The target is a CheW-like domain-containing protein from Clostridium.

Target sequence: MGMNEIKILVFKLGNEFYATDIMEVERILGYEEPTILPDSPNFLDGVINYENGVLPIINLLNKFKLKLENSLDKKIIVVKRDTGKFGISVDSVSEVLSIFDEEINNPESLSTLISKKYIKGLIKKNNSIIIMLDLEKILTVEEEESIFQG

Starting minibinder sequence: EYRVRFPSKRELPLARKVYEYLKARIDPGSVSLEVELNGAEIILYGLDADEIELINYIIEAFRKEAQ

Co-folded model of the target and the binder:
């Protein structure tokens, strides 16, 4: 019986709710326009100043091959990684929820528009579906080398 | 510095849970708990507004659980 409770940060991309484990999140920044880098991959919007260095900003909509939506309350979620930090641009941040592991349903039982490798599972809450992302798997080894070692 | 008030004795267990969570999450020197006769305060030191915004989301989740 799973008794493990985790906290998730719920955010929006387009009209859909997404989440990640809050232990992977360092900060929620107000949006600032990234500085575009020449020859960068399509999913890299650019970089911003962060902690006396630069933070690459990943566009999840482009990574997922989804259409852009306009938003008034855009944010940047700073994600902690062993290999380096990156930001993801999101249309809004909604809340932190506490959930149990049992509430995360296997995505293989559902058809989805994005690659299942990026999804830990689906959570049904308040008549909504929340897509639980695995941000550790958003970038391939090649993509990480291109962004953090170049 | 930033202060979060828990203004009753009944909220002391909540304040302790939040404090232990935050202490495990951030630099232990950046957070303290002051316990008073009628409640408690969590004090956060040296954090910027963006860090505090995330922490406020976390604290709100704990408060919802305690309802």
């Amino acid at each position: 019986m799973g008794m493990n409770e985790i906290k998730i940060l719920v955010f929006k991309l387009g009209n859909e709710f997404y989440a990640t484990d809050i232990m992977e999140v360092e900060r929620i920044l107000g949006y600032e326009e990234p500085t575009i880098l020449p020859d960068s991959p399509n999913f890299l919007d650019g970089v911003i100043n962060y902690e006396n260095g630069v933070l690459p900003i990943i566009n999840l909509l482009n990574k997922f091959k989804l259409k852009l939506e306009n938003s008034l309350d855009k944010k940047i979620i700073v994600v902690k990684r062993d290999t380096g930090k990156f930001g993801i641009s999101v249309d809004s941040v909604s809340e932190v929820l506490s959930i149990f592991d049992e509430e995360i349903n296997n995505p293989e039982s559902l058809s989805t528009l994005i690659s299942k490798k990026y999804i830990k599972g689906l959570i049904k809450k308040n008549n909504s579906i929340i897509i639980m992302l695995d941000l550790e798997k958003i970038l391939t080894v090649e993509e990480e080398e291109s962004i953090f070692q170049g | 510095e930033y202060r979060v008030r828990f203004p009753s004795k009944r909220e002391l267990p909540l304040a302790r849970k939040v404090y232990e969570y935050l202490k495990a999450r951030i630099d232990p020197g950046s957070v303290s708990l002051e316990v008073e006769l009628n409640g408690a305060e969590i004090i956060l030191y040296g954090l910027d507004a963006d860090e505090i915004e995330l922490i406020n989301y976390i604290i709100e989740a704990f408060r919802k659980e305690a309802q």

All structures and binding outcomes described here are computed, not measured.

What happens when the starting binder, which has no reliably modelled contacts, takes the swaps F62V and E65W in helix 2?

Predicted binding is reduced. This candidate cannot be placed reliably on the target either, so contacts offer no explanation.

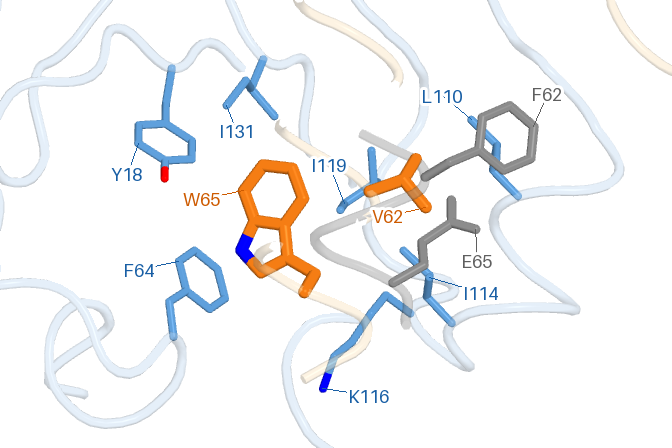
Swaps F62V and E65W, with the old binder overlaid on the new pose, showing old side chains in gray, new ones in orange and target residues including Y18, F64 and I114 in blue. Each close-up shows one of several predicted models, with close polar atoms joined by dashes; the text follows the consensus of the predictions, so the two can differ.

How does the starting design respond to losing two negative charges, through D48N in a loop and E65N in helix 2?

The pair is computed to be unfavorable. The binder's position remains uncertain, as does the reason.

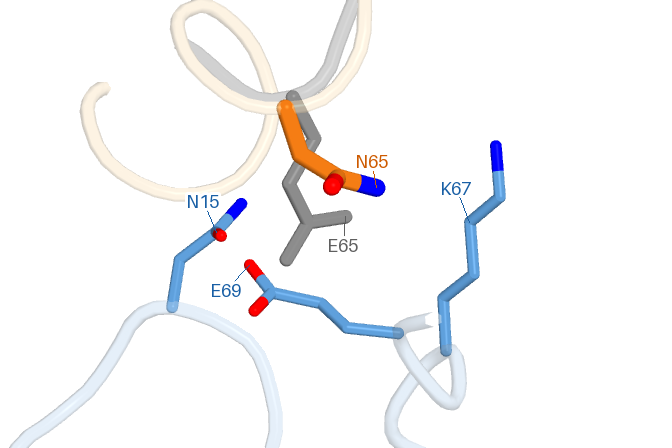
E65N with target N15, K67 and E69, the old binder overlaid on the new pose.

What about E53Q and L54K, which remove an acid from helix 2 and put a positive charge next door?

These swaps are predicted to be harmful. Neither position has dependable contacts before or after.

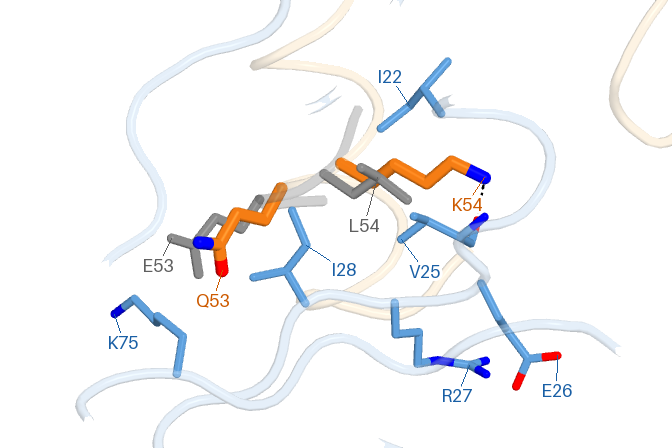
E53Q and L54K with target I22, V25, I28 and K75.

Suppose helix 2 instead takes E51L and L54V, trading an acid for a hydrophobic side chain and shortening a leucine?

The calculation disfavors this candidate, again with no trustworthy structure to interpret.

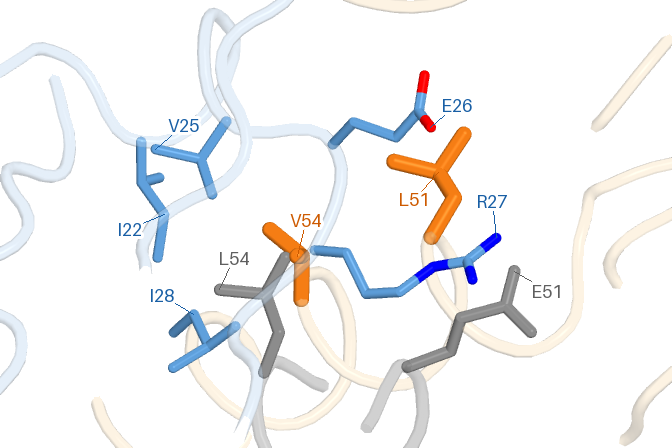
E51L and L54V with target I22, V25, R27 and I28.

What comes of adding two lysines, D48K in the loop and L54K in helix 2?

Predicted binding is weaker, and the placement is still unresolved. The starting sequence remains the best design so far.

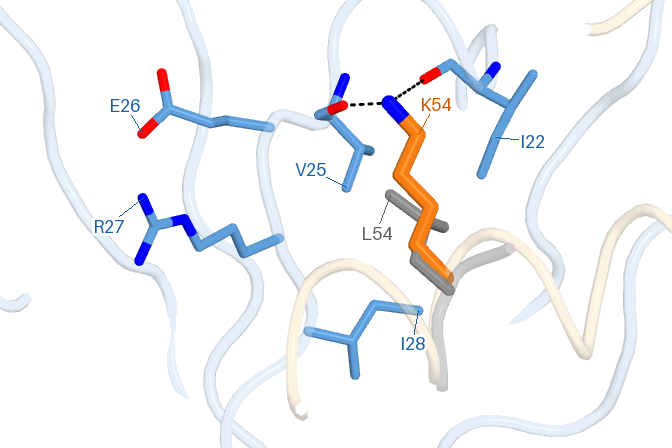
L54K with target I22, V25 and I28.

How does the binder fare with R25L in helix 1 and E51R in helix 2, two positions with no established contacts?

Predicted binding is improved, making this the best design so far. The binder now has a well-defined placement, with L25 against target M23 and R51 against target R27, despite the two arginines' like charges. Hydrophobic contact between leucine and methionine may help, but neither swap can be credited alone.

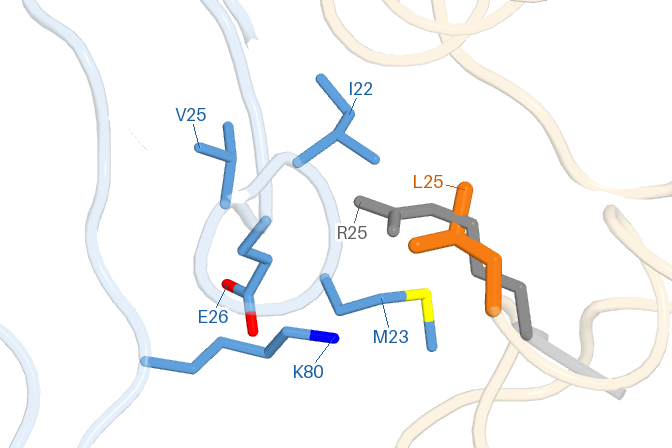
R25L with target I22, M23, V25 and E26.

Binder Y21 in helix 1 rests against target K7 and I22, and binder F62 also touches K7. What do Y21R and F62Q do?

They are predicted to be very harmful, and the binder loses its defined placement. Both rings probably supply useful packing against the hydrocarbon stem of target K7, whose charge might also repel an arginine.

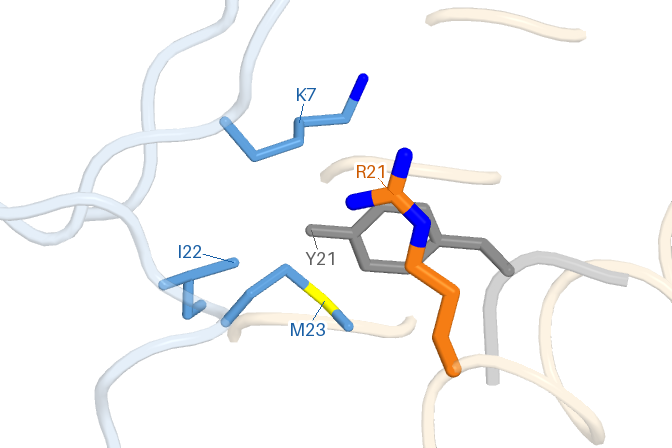
Y21R with target K7, I22 and M23.

Binder D48 forms a salt bridge with target R27, while binder L54 sits among target I22, V25 and I28. What is the effect of the conservative swaps D48E and L54M?

Predicted binding is reduced. Both new residues keep those partners, and binder D50 even gains a salt bridge to target R27, so the contacts do not explain the result.

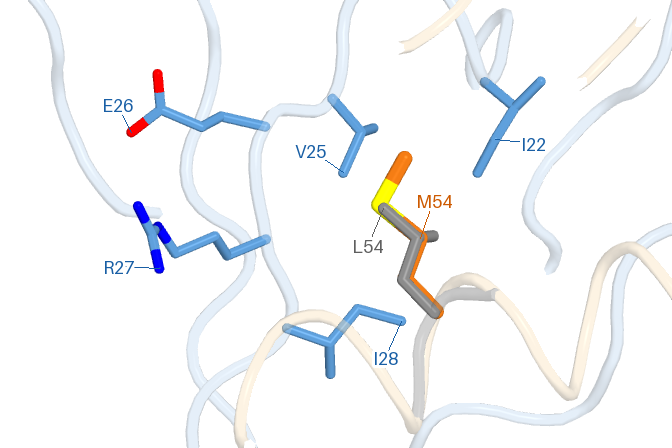
L54M with target I22, V25 and I28.

In helix 2, E53 touches target I28 and pairs with target K75, while A61 meets target V96. What follows from E53Q and A61M?

The calculation strongly disfavors them and no longer settles on a placement. Glutamine cannot keep the salt bridge, and methionine may be too large for the alanine's space; either could be responsible.

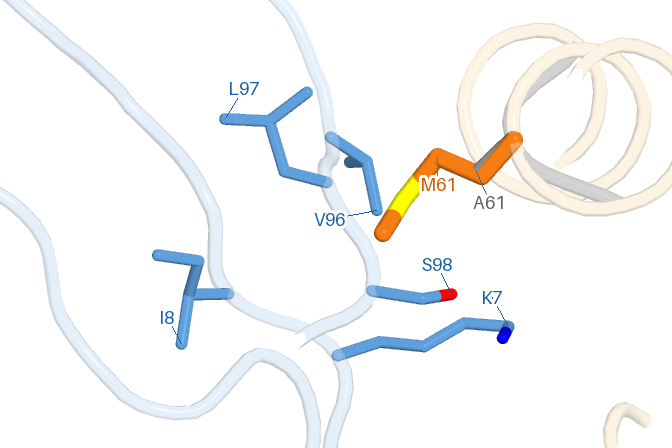
A61M with target K7, V96 and S98, the candidate overlaid on the earlier design's pose.

Binder L25 lies against target M23, and I58 in helix 2 against target I22. How do L25I and I58W compare?

Predicted binding is much weaker, with no reliable arrangement of the complex. Tryptophan may crowd target I22, although isoleucine's different branching at position 25 could also matter.

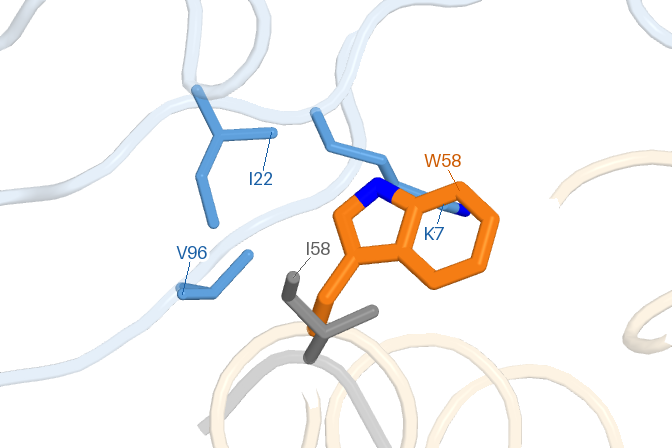
I58W with target K7, I22 and V96.

What if Y21F removes the hydroxyl from the ring touching target K7 and I22, while L25K replaces the leucine beside target M23?

Predicted binding is greatly improved, and both swaps enter the best design so far. F21 touches target K7, I22 and M23. K25 keeps the contact with target M23 and hydrogen-bonds to the backbone of target I22 and V25, though binder Y57 loses its hydrogen bond to the backbone of target V93.

Lysine plausibly packs with its stem while its tip reaches backbone carbonyls. Charge alone may not suffice, since the starting design has arginine here, and the phenylalanine's share cannot be separated.

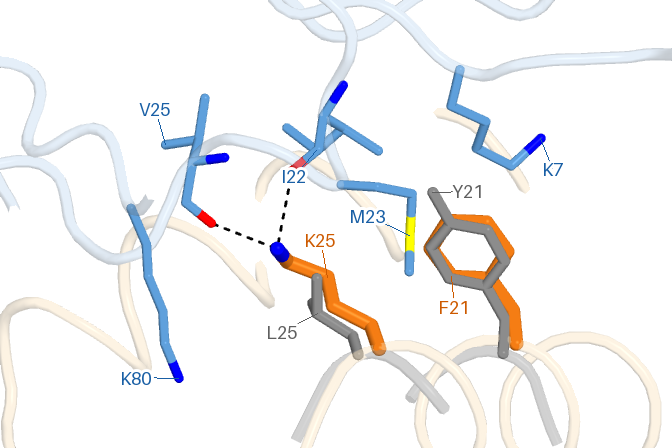
Y21F and L25K with target K7, I22, M23 and V25.

In helix 2, D50 contacts target R27 and L29, and I58 contacts target I22. What results when both become aromatic, through D50Y and I58F?

The pair is computed to be highly unfavorable, and the binder's placement becomes uncertain. One or both sites may lack room for a ring.

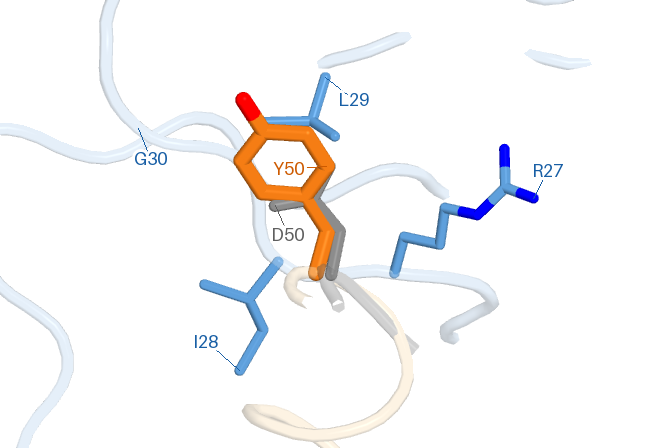
D50Y with target R27, I28, L29 and G30.

Binder R51 lies along target E26 and R27, and binder L54 touches target I22, V25, E26 and I28. How does a candidate with R51Y and L54Y perform?

Predicted binding is sharply reduced. Y51 still touches target R27, and Y54 hydrogen-bonds to the backbone of target I22 and V25. Binder D50 and Y57 also gain hydrogen bonds to the target's backbone. However, binder F21, K25 and D50 lose their packing against target K7, M23 and R27, respectively, suggesting that the tyrosines shift the binder at a cost the new bonds cannot repay.

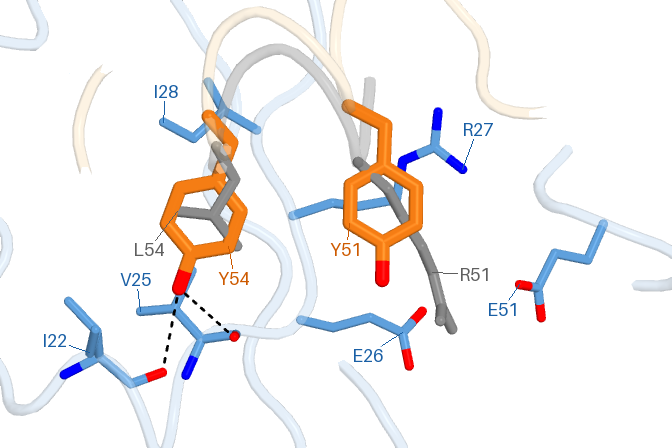
R51Y and L54Y with target I22, V25, E26, R27 and I28.

With binder D50 against target R27 and L29, and binder F62 against target K7, what do D50N and F62M bring?

They are predicted to be harmful. N50 keeps both partners and adds target I28, while M62 still touches target K7. The contacts give no clear cause, though methionine may cover the lysine less well than a flat ring does.

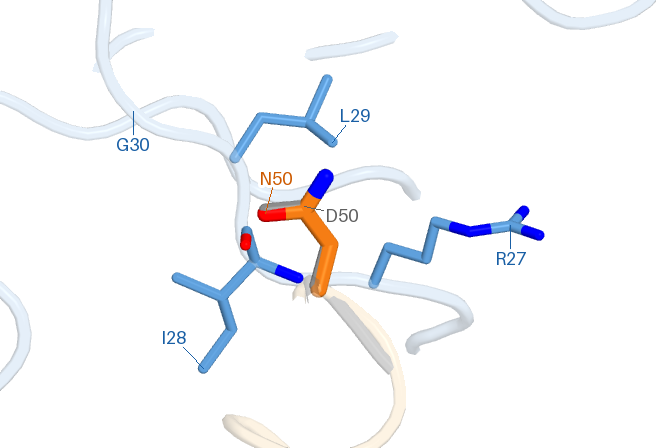
D50N with target R27, I28 and L29.

A24 in helix 1 only grazes target M23, while D50 leans on target R27 and L29. Where do A24K and D50G leave the binder?

This candidate is favored by the calculation and becomes the best design so far. K24 also just brushes target M23, but G50 makes a backbone-to-backbone hydrogen bond with target I28. Removing the side chain probably lets the helix approach that target strand, although a contribution from K24 is not excluded.

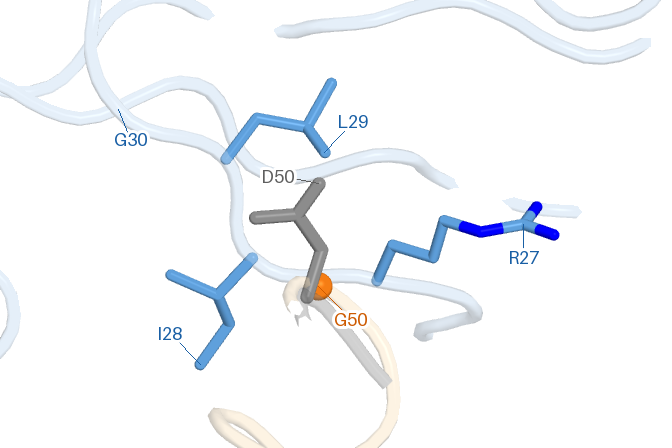
D50G with target R27, I28, L29 and G30.

Binder L54 nestles among target I22, V25, E26 and I28. Binder E65 forms a salt bridge with target K7 and a hydrogen bond with target S98, but lies near the like-charged target E5. What happens with L54E and E65K?

Predicted binding is far weaker. K65 pairs with target E5 but gives up both earlier bonds, and E54 remains against target I22, V25 and I28. Burying a charge among those hydrophobic residues is likely to be costly.

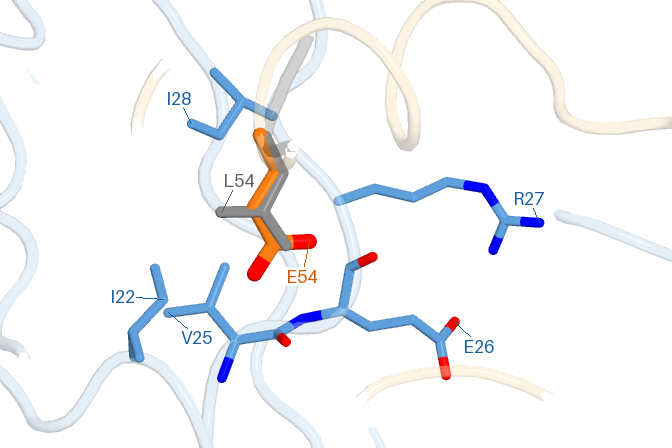
L54E with target I22, V25, E26 and I28.

Binder G50 bonds to the backbone of target I28, and binder I58 touches target I22. What is the outcome of enlarging both, with G50A and I58W?

The swaps are strongly disfavored by the calculation, leaving no dependable placement. A methyl group could obstruct the close backbone approach. Yet every candidate with an aromatic residue at 58 fares much worse, so alanine may not be to blame.

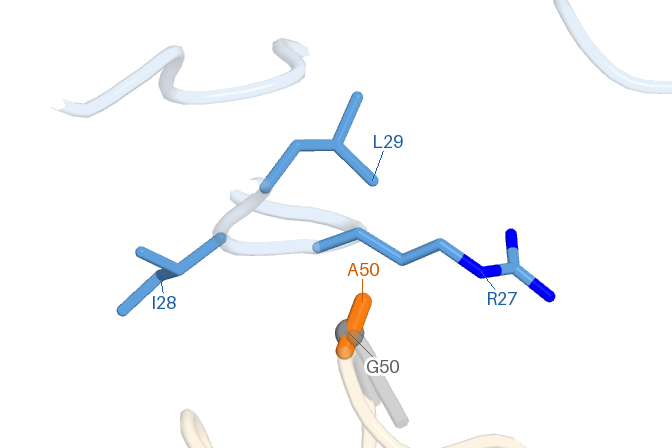
G50A with target R27, I28 and L29.

Binder E53 now touches target I28, and binder F62 still meets target K7. How do E53V and F62E affect the design?

They are computed to be unfavorable. V53 retains target I28, and E62 both touches target K7 and forms a salt bridge with it, so the contacts alone do not account for the decline. An exposed charge pair may be worth less than aromatic packing, and valine generally suits helices poorly.

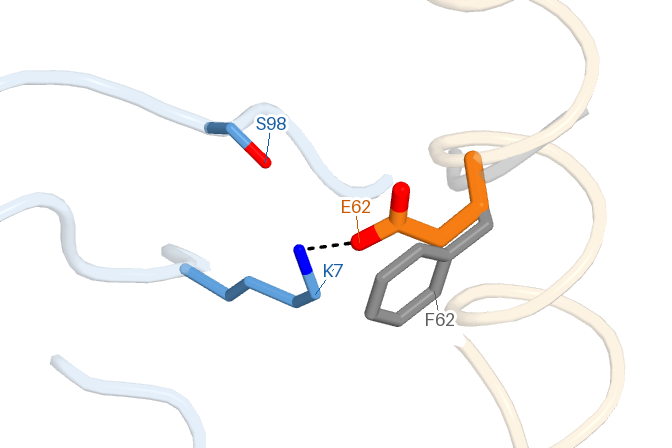
F62E with target K7 and S98.

The best design overall carries Y21F, A24K, R25K, D50G and E51R, and its predicted binding is much stronger than that of the start.

Its sequence is: EYRVRFPSKRELPLARKVYEFLKKKIDPGSVSLEVELNGAEIILYGLDAGRIELINYIIEAFRKEAQ

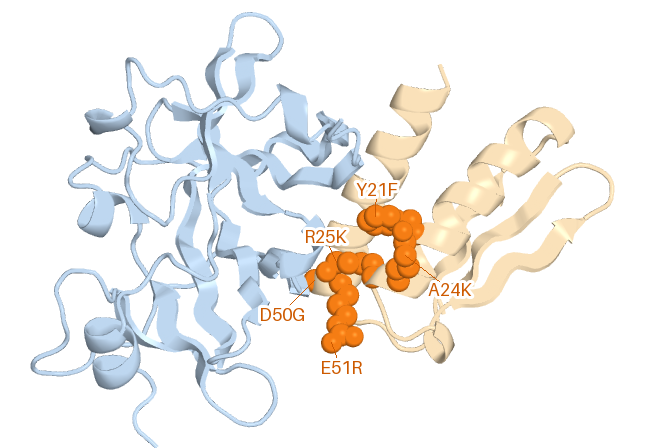
The final complex, with the target pale blue, the binder pale orange and side chains that differ from the start as orange spheres.

Against this target, the predictions favor a hydrophobic center of modest size. Binder L54 and I58 together cover target I22, V25 and I28, while the small A61 meets target V96. Binder Y57 lies across target I28, V93, E95 and V96 and hydrogen-bonds to the V93 backbone. Aromatic rings are preferred at binder positions 21 and 62, both against target K7.

The calculations also favor reaching the target's backbone, with lysine at binder position 25 and glycine at 50. Around this center, binder D48, K64 and E65 form modelled salt bridges with target R27, E95 and K7, respectively.

The predictions argue against charged or aromatic residues at 54, where every replacement tried for leucine belongs to a weaker candidate. They also discourage rings at 50 or 58, extra bulk at 61, and removal of the rings at 21 and 62. Because the swaps come in pairs, each of these preferences is an inference, and an added hydrogen bond or salt bridge does not guarantee stronger predicted binding.